# A nanobody against the toxin CcdB

This site on CcdB, a toxin from an unclassified Endozoicomonas, posed a problem of mixed chemistry. A polar loop lay beside nonpolar side chains on strands and a helix, so a binder had to cover greasy surface without leaving polar groups unpartnered. Structures and changes in binding were all computed, not measured.

Target sequence: MSQFDVCLNTADNADKYPYIVVLQSSLIQFDDQSVVAPLSRSNRYKKALQVCPQTVVDDEEWMLVIPQLAAIPNHFIGKKVASMQEQRSNIISAIDRLFTGIG

Starting nanobody: QVQLQESGGGLVQPGGSLRLSCAASGFTIRSYAMYWVRQAPEKGLEWVSTIMSKSGTTYYKDSVKGRFTVSRDNAKNTLYLQMNSLKPEDAAQYYCARLGLDFDKGSYELYRGQGTQVTVSS

A model of the two together, with the target as the first chain:
Amino acid sequence: MSQFDVCLNTADNADKYPYIVVLQSSLIQFDDQSVVAPLSRSNRYKKALQVCPQTVVDDEEWMLVIPQLAAIPNHFIGKKVASMQEQRSNIISAIDRLFTGIG
Amino acid sequence: QVQLQESGGGLVQPGGSLRLSCAASGFTIRSYAMYWVRQAPEKGLEWVSTIMSKSGTTYYKDSVKGRFTVSRDNAKNTLYLQMNSLKPEDAAQYYCARLGLDFDKGSYELYRGQGTQVTVSS
């Protein structure tokens, strides 16, 4: 598991959020958990694309919902199915904008 | 009250088979994604398999894919793990589990039973 991996969500909300993205750097490991955010296809996030970077998984478009963060145990982060490494710049900017309002 | 009870563990020789059972009460097992996880001595908890609530789609850790099969019986409210071609590295305490995750609260909760021991001796 590495930063920006797109992984299966194996939690009980997986029907609503089938994929999660690892946001925590692999260089920072604290308490055997990682910060993640979900992918969503909801149209409600299209007006907030500066904090919801887009990607394609399984030939469908998804938005990474940076504002909906959770720290979960590493053991429950599912199988990697894609990577958002190519969107690293956009993800970092979304995180900065969420917390500072600048970007 | 949510309760999970694992059974079916035991001692088996390498290459052998076991079927684990997980009886659920306090909730309908079909309504939730369900997991098999395991823990060997001096190791952390390891994900083994998932069965999704809606689709019934199954997922497996790579090292068990093709050897293990997760399934459920909705009439008995029971989850199963069929384990074939068992290897010494499969020896562990096995748990069925349900993970509650709420992105609005940023929190999670793990529900599991007491586990059932699988021992593989050569």

Numbering runs sequentially along each chain, without an antibody scheme. Every swap was in the nanobody, and each variant was compared with the parent sequence, meaning the best design up to that point.

1. Y108F removed the hydroxyl from a CDR3 tyrosine that hydrogen-bonded to the target's Gln33 and lay against Ile72 and Pro73. The variant was expected to be a weaker binder, and it could not be placed reliably on the target. Since the ring remained, the hydroxyl probably mattered in this setting.

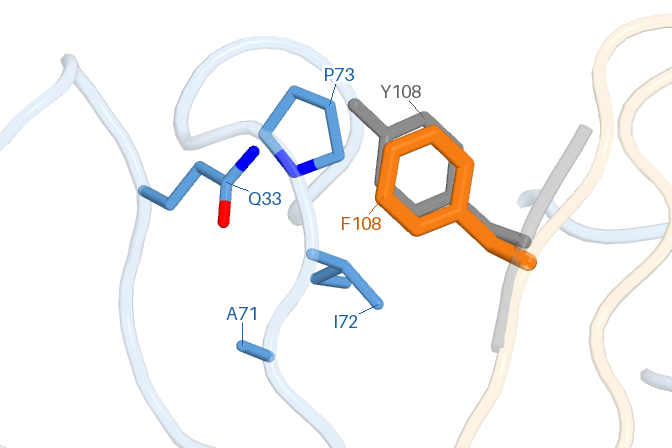
Y108F near target Gln33, Ile72 and Pro73, with the old side chain gray, the new one orange and target residues blue. Throughout, dashed lines are the polar contacts of just the one model drawn; the text goes by what most predictions agree on, which may be fewer bonds.

2. K54R and Y59M in CDR2 came with F103Y in CDR3. Lys54 had grazed target Asp15, Tyr59 had touched Leu8, and Phe103 had nestled among Tyr17, Ile20, Val36, Pro38, Gln68 and Ala70. Weaker binding was predicted, with no dependable pose. A hydroxyl may have suited that largely nonpolar pocket poorly, but the three swaps could not be separated.

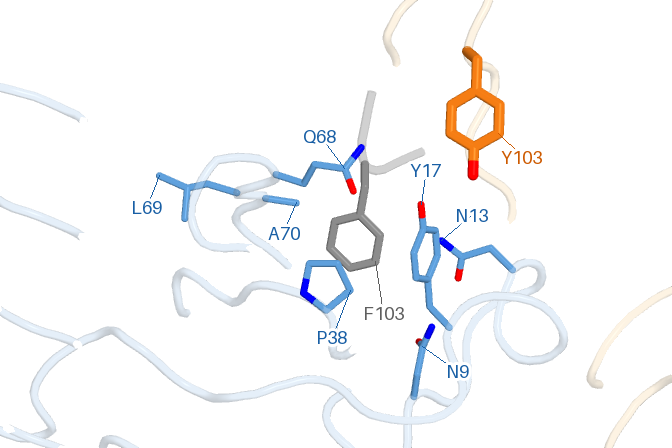
F103Y, overlaid on the parent's pose, near target Tyr17, Pro38, Gln68 and Ala70.

3. T57S changed a CDR2 residue with no lasting target contact, while F103L replaced the ring in that same pocket. This pair was expected to give a weaker binder. Its placement was uncertain, though the smaller leucine might have left the pocket underfilled.

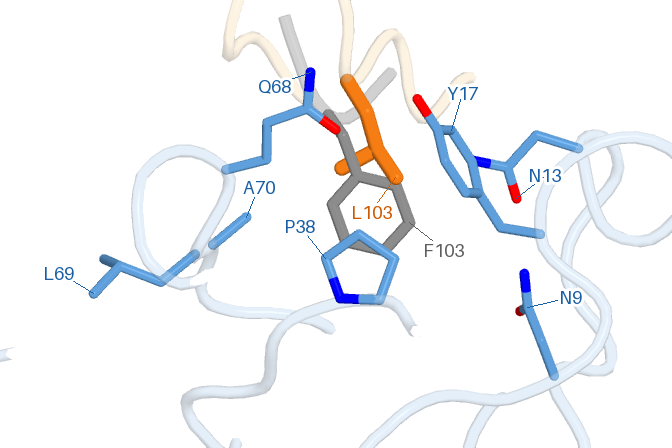
F103L among target Tyr17, Pro38, Gln68 and Ala70.

4. L99I and Y108H both fell in CDR3. Leu99 had touched target Ala11 and Phe76 and shared a backbone hydrogen bond with Asp12, while Tyr108 had met Gln33, Ile72 and Pro73. The prediction was for a weaker binder, with no trustworthy arrangement. Either isoleucine's branching near the backbone or histidine's smaller, more polar ring could have been responsible.

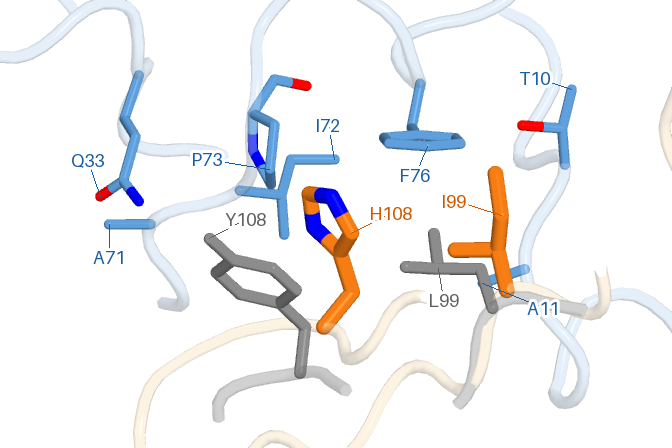
Y108H and L99I, overlaid on the parent's pose, near target Ala11, Gln33, Ile72, Pro73 and Phe76.

5. G100H, L101N and L110V altered CDR3 together. Gly100 had brushed target Asp12, and Leu110 had rested on Phe76. Leu101 had covered target Ala11, Asn13 and Ile72, its backbone hydrogen-bonding to Asp12 and Asn13. Binding was expected to weaken, and the new contacts were unresolved. Losing nonpolar surface from both leucines was one plausible cause, crowding by histidine another.

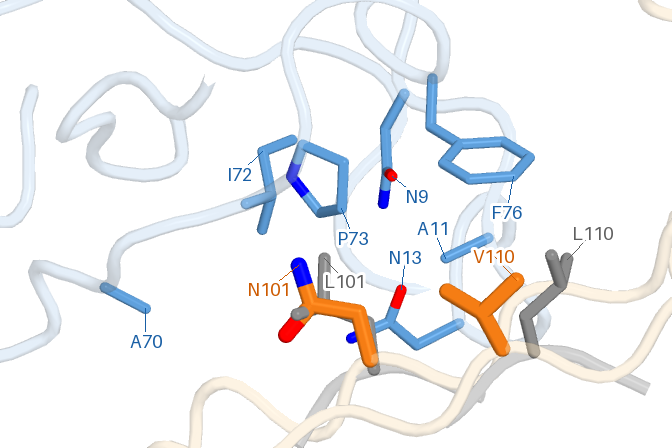
L101N and L110V near target Ala11, Asn13, Ile72 and Phe76.

6. Y108A cut back to a methyl group the side chain that met target Gln33, Ile72 and Pro73. The parent sequence was expected to remain the stronger binder. No convincing pose emerged, presumably because alanine could supply neither the hydrogen bond nor the ring's packing.

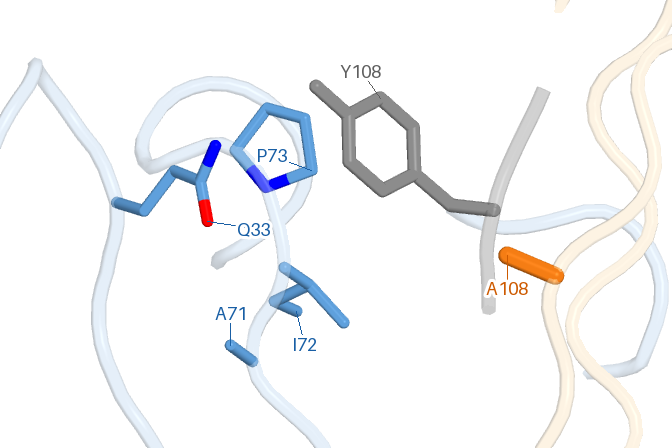
Y108A beside target Gln33, Ile72 and Pro73.

7. S53A removed a CDR2 hydroxyl that hydrogen-bonded to target Asp15. This variant was expected to be a stronger binder and became the parent sequence. Ala53 made no persistent contact, but the binder's Ala33 now touched target Thr10 and its Phe103 reached Ala37, while its Tyr35 lost a hydrogen bond to the Thr10 backbone. Releasing the serine's bond may have let the nanobody settle more favorably.

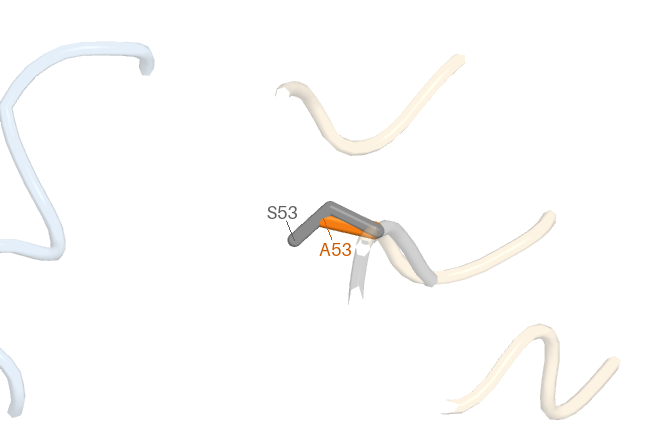
S53A, with the old binder overlaid on the new pose and no target residue near enough to draw.

8. D104G and G106S moved a glycine within CDR3. Asp104 had hydrogen-bonded to target Gln68, and Gly106 had skimmed Leu69, Ala70 and Ala71. A weaker binder was predicted. Neither new residue held a contact, and the binder's Phe103 left target Val36 and Ala37, although its Tyr35 regained Thr10. Losing the Gln68 bond was a likely cost.

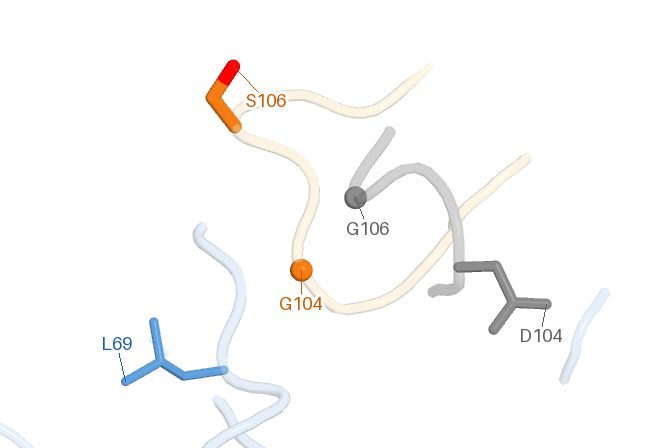
G106S and D104G near target Leu69, with the old binder overlaid on the new pose.

9. Y108A was tried on the parent carrying Ala53, where the tyrosine still met target Gln33, Ile72 and Pro73. This time it was expected to make a far weaker binder, again without a reliable pose. The tyrosine apparently supported the interface in both backgrounds.

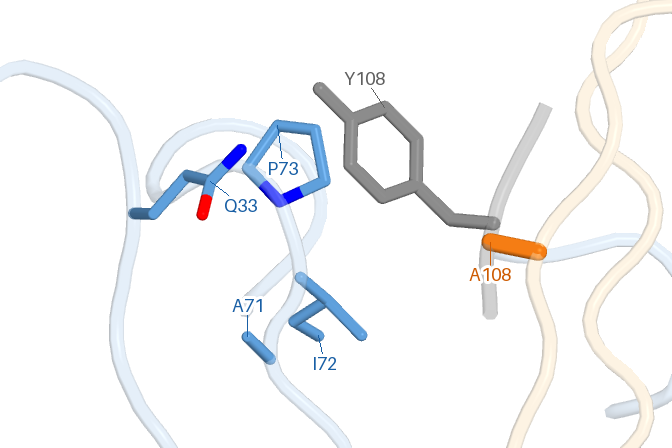
Y108A with target Gln33, Ala71, Ile72 and Pro73.

10. A53S restored the CDR2 serine, alongside G100A and K105R in CDR3. Ala53 and Lys105 had no lasting partners, and Gly100 only grazed target Asp12. Predicted binding was weaker, and the geometry remained unsettled. Undoing the earlier gain at position 53 could have accounted for this, though the other swaps might have contributed.

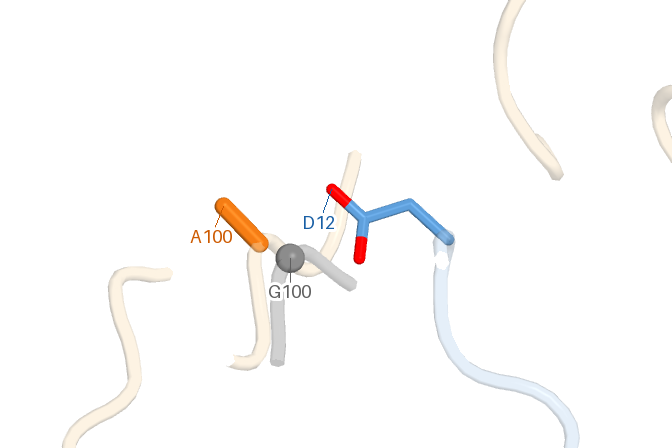
G100A beside target Asp12.

11. L101R replaced the leucine that lay against target Ala11 and Ile72 and bonded through its backbone to Asp12 and Asn13. A far weaker binder was expected. The complex could not be modelled with confidence, but a long, charged side chain probably fitted badly against that nonpolar pair.

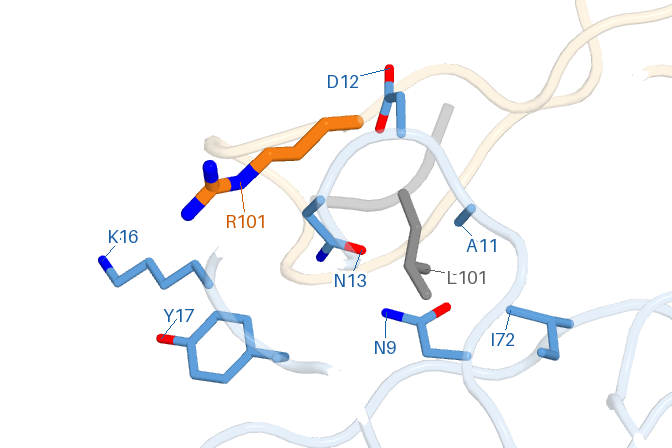
L101R, overlaid on the parent's pose, near target Ala11, Asp12, Asn13 and Ile72.

12. L110Y put a phenol ring where leucine had leaned on Phe76 of the target's helix. The variant was expected to bind far more weakly and had no well-defined pose. Tyrosine may have been too bulky or too polar for the space beside that ring.

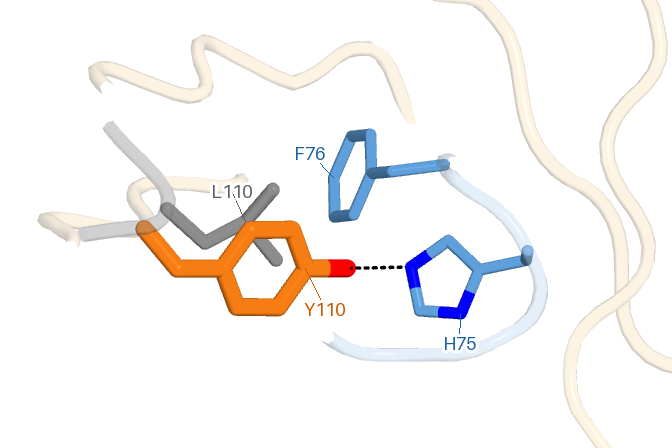
L110Y next to target His75 and Phe76.

13. A33S in CDR1 was paired with Y111H in CDR3. Ala33 had touched target Thr10, and Tyr111 had scarcely reached Asp12. Together they were expected to make a stronger binder, and both were carried forward. Ser33 still touched Thr10 and His111 held no regular partner, so the contacts did not explain the gain.

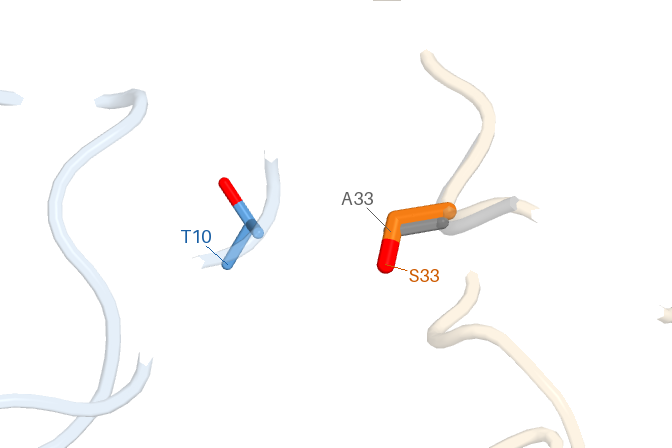
A33S beside target Thr10.

14. M52E in CDR2 came with G100A and L101I in CDR3. Met52 had by now come to rest on target Thr10, Gly100 had brushed Asp12, and Leu101 had covered Ala11 and Ile72. Stronger binding was predicted, and all three entered the parent sequence. Glu52 just reached target Lys79, and Ala100 grazed Ala11 and Asp12. Ile101 kept the packing and the backbone bond to target Asn13, but not that to Asp12, and the binder's Phe103 left Val36 and Ala37. An acid near lysine or a stiffer CDR3 may have helped, though no swap was isolated.

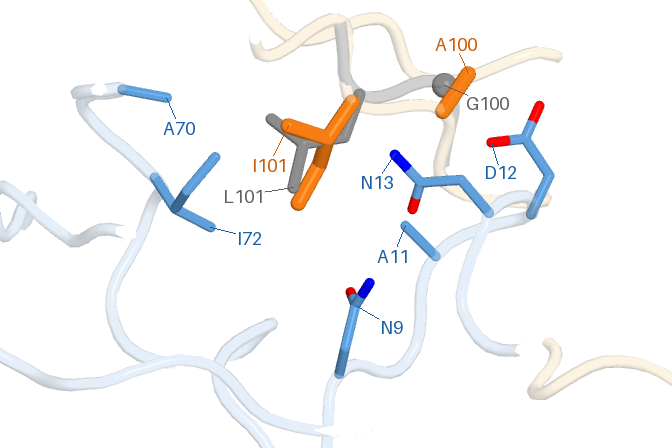
L101I and G100A near target Ala11, Asp12, Asn13 and Ile72.

15. L99H and S107M both changed CDR3. Leu99 had touched target Ala11 and Phe76 while pairing with the Asp12 backbone, and Ser107 had skimmed Ala70. The result was expected to be a far weaker binder. His99 kept the leucine's contacts and added packing and hydrogen bonds to target Thr10, but the pose shifted, the binder's Ser33 lost Thr10, and Met107 found no partner. The new bonds perhaps failed to repay the burial of a polar ring, though methionine could have shared the blame.

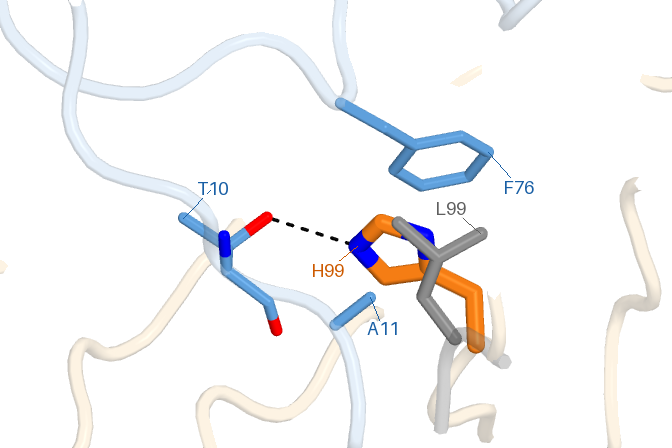
L99H among target Thr10, Ala11 and Phe76.

16. D104G, now alone, removed the carboxylate that hydrogen-bonded to target Gln68. Binding was expected to be weaker. Glycine made no lasting contact and other contacts were unchanged, suggesting that the aspartate helped through its bond, by restraining the loop, or both.

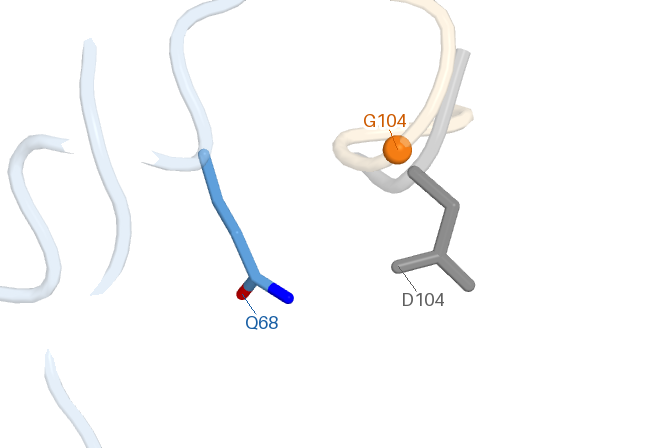
D104G beside target Gln68.

17. S33W put an indole in place of the small CDR1 residue that touched target Thr10. This variant was expected to be a far stronger binder and became the parent sequence. Trp33 spanned target Thr10 and Gly78, and the binder's Glu52 formed a salt bridge with Lys79. The broad ring probably filled space between two target loops, where glycine's lack of a side chain allowed a close approach.

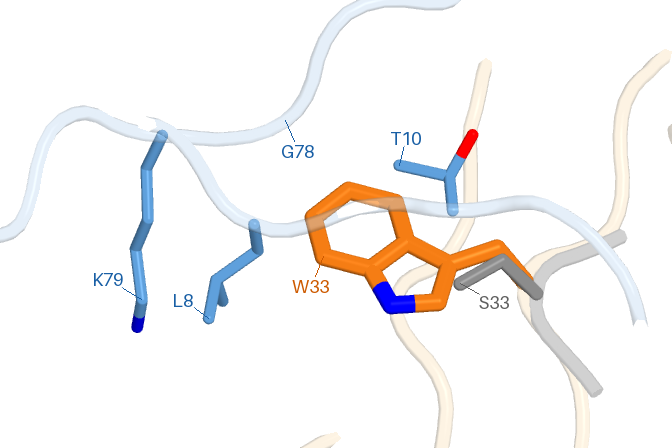
S33W near target Leu8, Thr10, Gly78 and Lys79.

18. Y35F removed the hydroxyl from a CDR1 tyrosine that hydrogen-bonded to target Thr10 and touched Phe76. Predicted binding was about the same, and the parent sequence was retained. Phe35 stayed on target Phe76, joined by framework Trp47, while the binder's Trp33 lost Gly78 and its Phe103 lost Ile20. The hydroxyl seemed dispensable, or the changes offset one another.

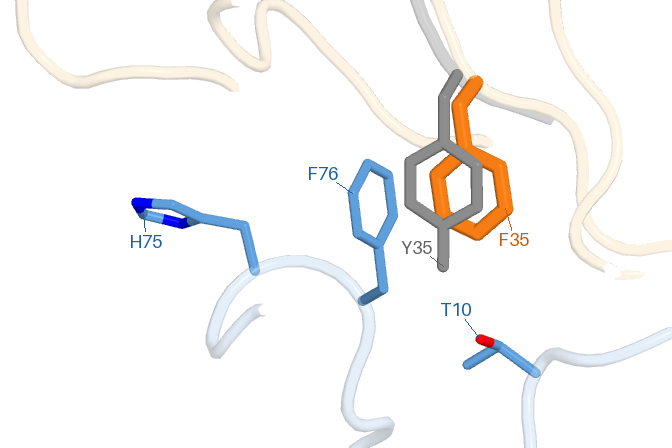
Y35F near target Thr10, His75 and Phe76.

19. Y59E replaced a CDR2 tyrosine that grazed target Lys79, and F103I replaced the ring among Tyr17, Ile20, Pro38, Gln68 and Ala70. The pair was expected to yield a far weaker binder. Neither new residue held a contact. The binder's Ile101 also lost target Ile72 and its Asp104 lost Gln68, although its Leu99 gained Thr10. Vacating the pocket probably loosened CDR3, but a contribution from Y59E could not be excluded.

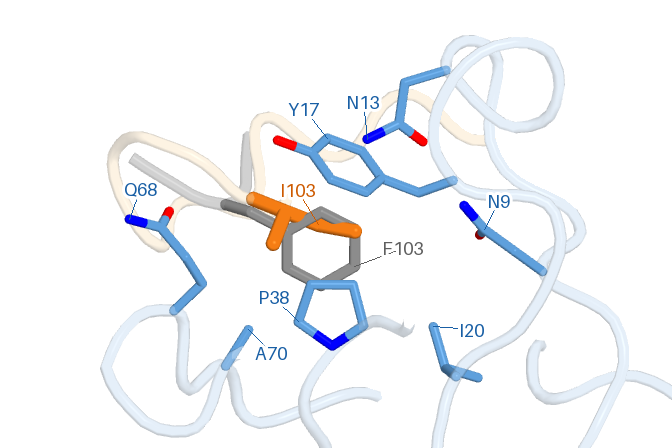
F103I with target Tyr17, Ile20, Pro38, Gln68 and Ala70.

The best design was variant 17, carrying A33W, M52E, S53A, G100A, L101I and Y111H relative to the start. It was expected to be a far stronger binder than the starting nanobody, and its interface was modelled with confidence.

Final sequence: QVQLQESGGGLVQPGGSLRLSCAASGFTIRSYWMYWVRQAPEKGLEWVSTIEAKSGTTYYKDSVKGRFTVSRDNAKNTLYLQMNSLKPEDAAQYYCARLAIDFDKGSYELHRGQGTQVTVSS

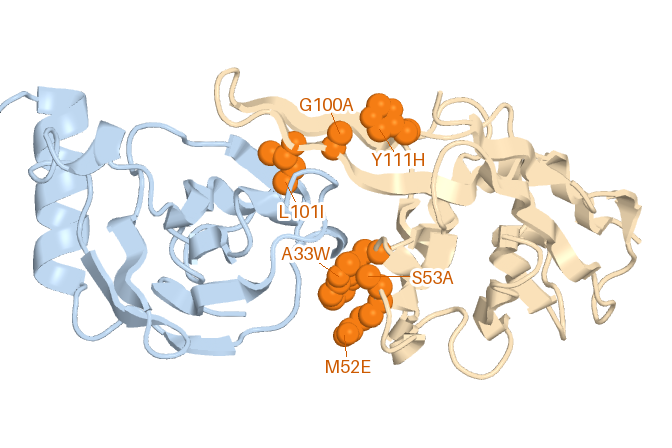
The final complex, with the target pale blue, the binder pale orange and side chains that differ from the start as orange spheres.

The predictions favored a largely nonpolar CDR3 face: Phe103 in the pocket around target Tyr17 and Pro38, Leu99 on Ala11, leucine or isoleucine at 101 between Ala11 and Ile72, Tyr108 over Ile72 and Pro73, and Leu110 against Phe76. In CDR1 they favored tryptophan at 33, bridging target Thr10 and Gly78, and accepted tyrosine or phenylalanine at 35. Polar links completed the final model, with the CDR3 backbone bonding to target Asp12 and Asn13, and the binder's Asp104, Glu52 and Arg98 meeting Gln68, Lys79 and Asp12, respectively.

The clearest things to avoid were arginine at 101, tyrosine at 110, glycine at 104 and trimming Tyr108. Every variant that replaced Phe103 or Leu99 was also predicted to bind more weakly, although each carried other swaps.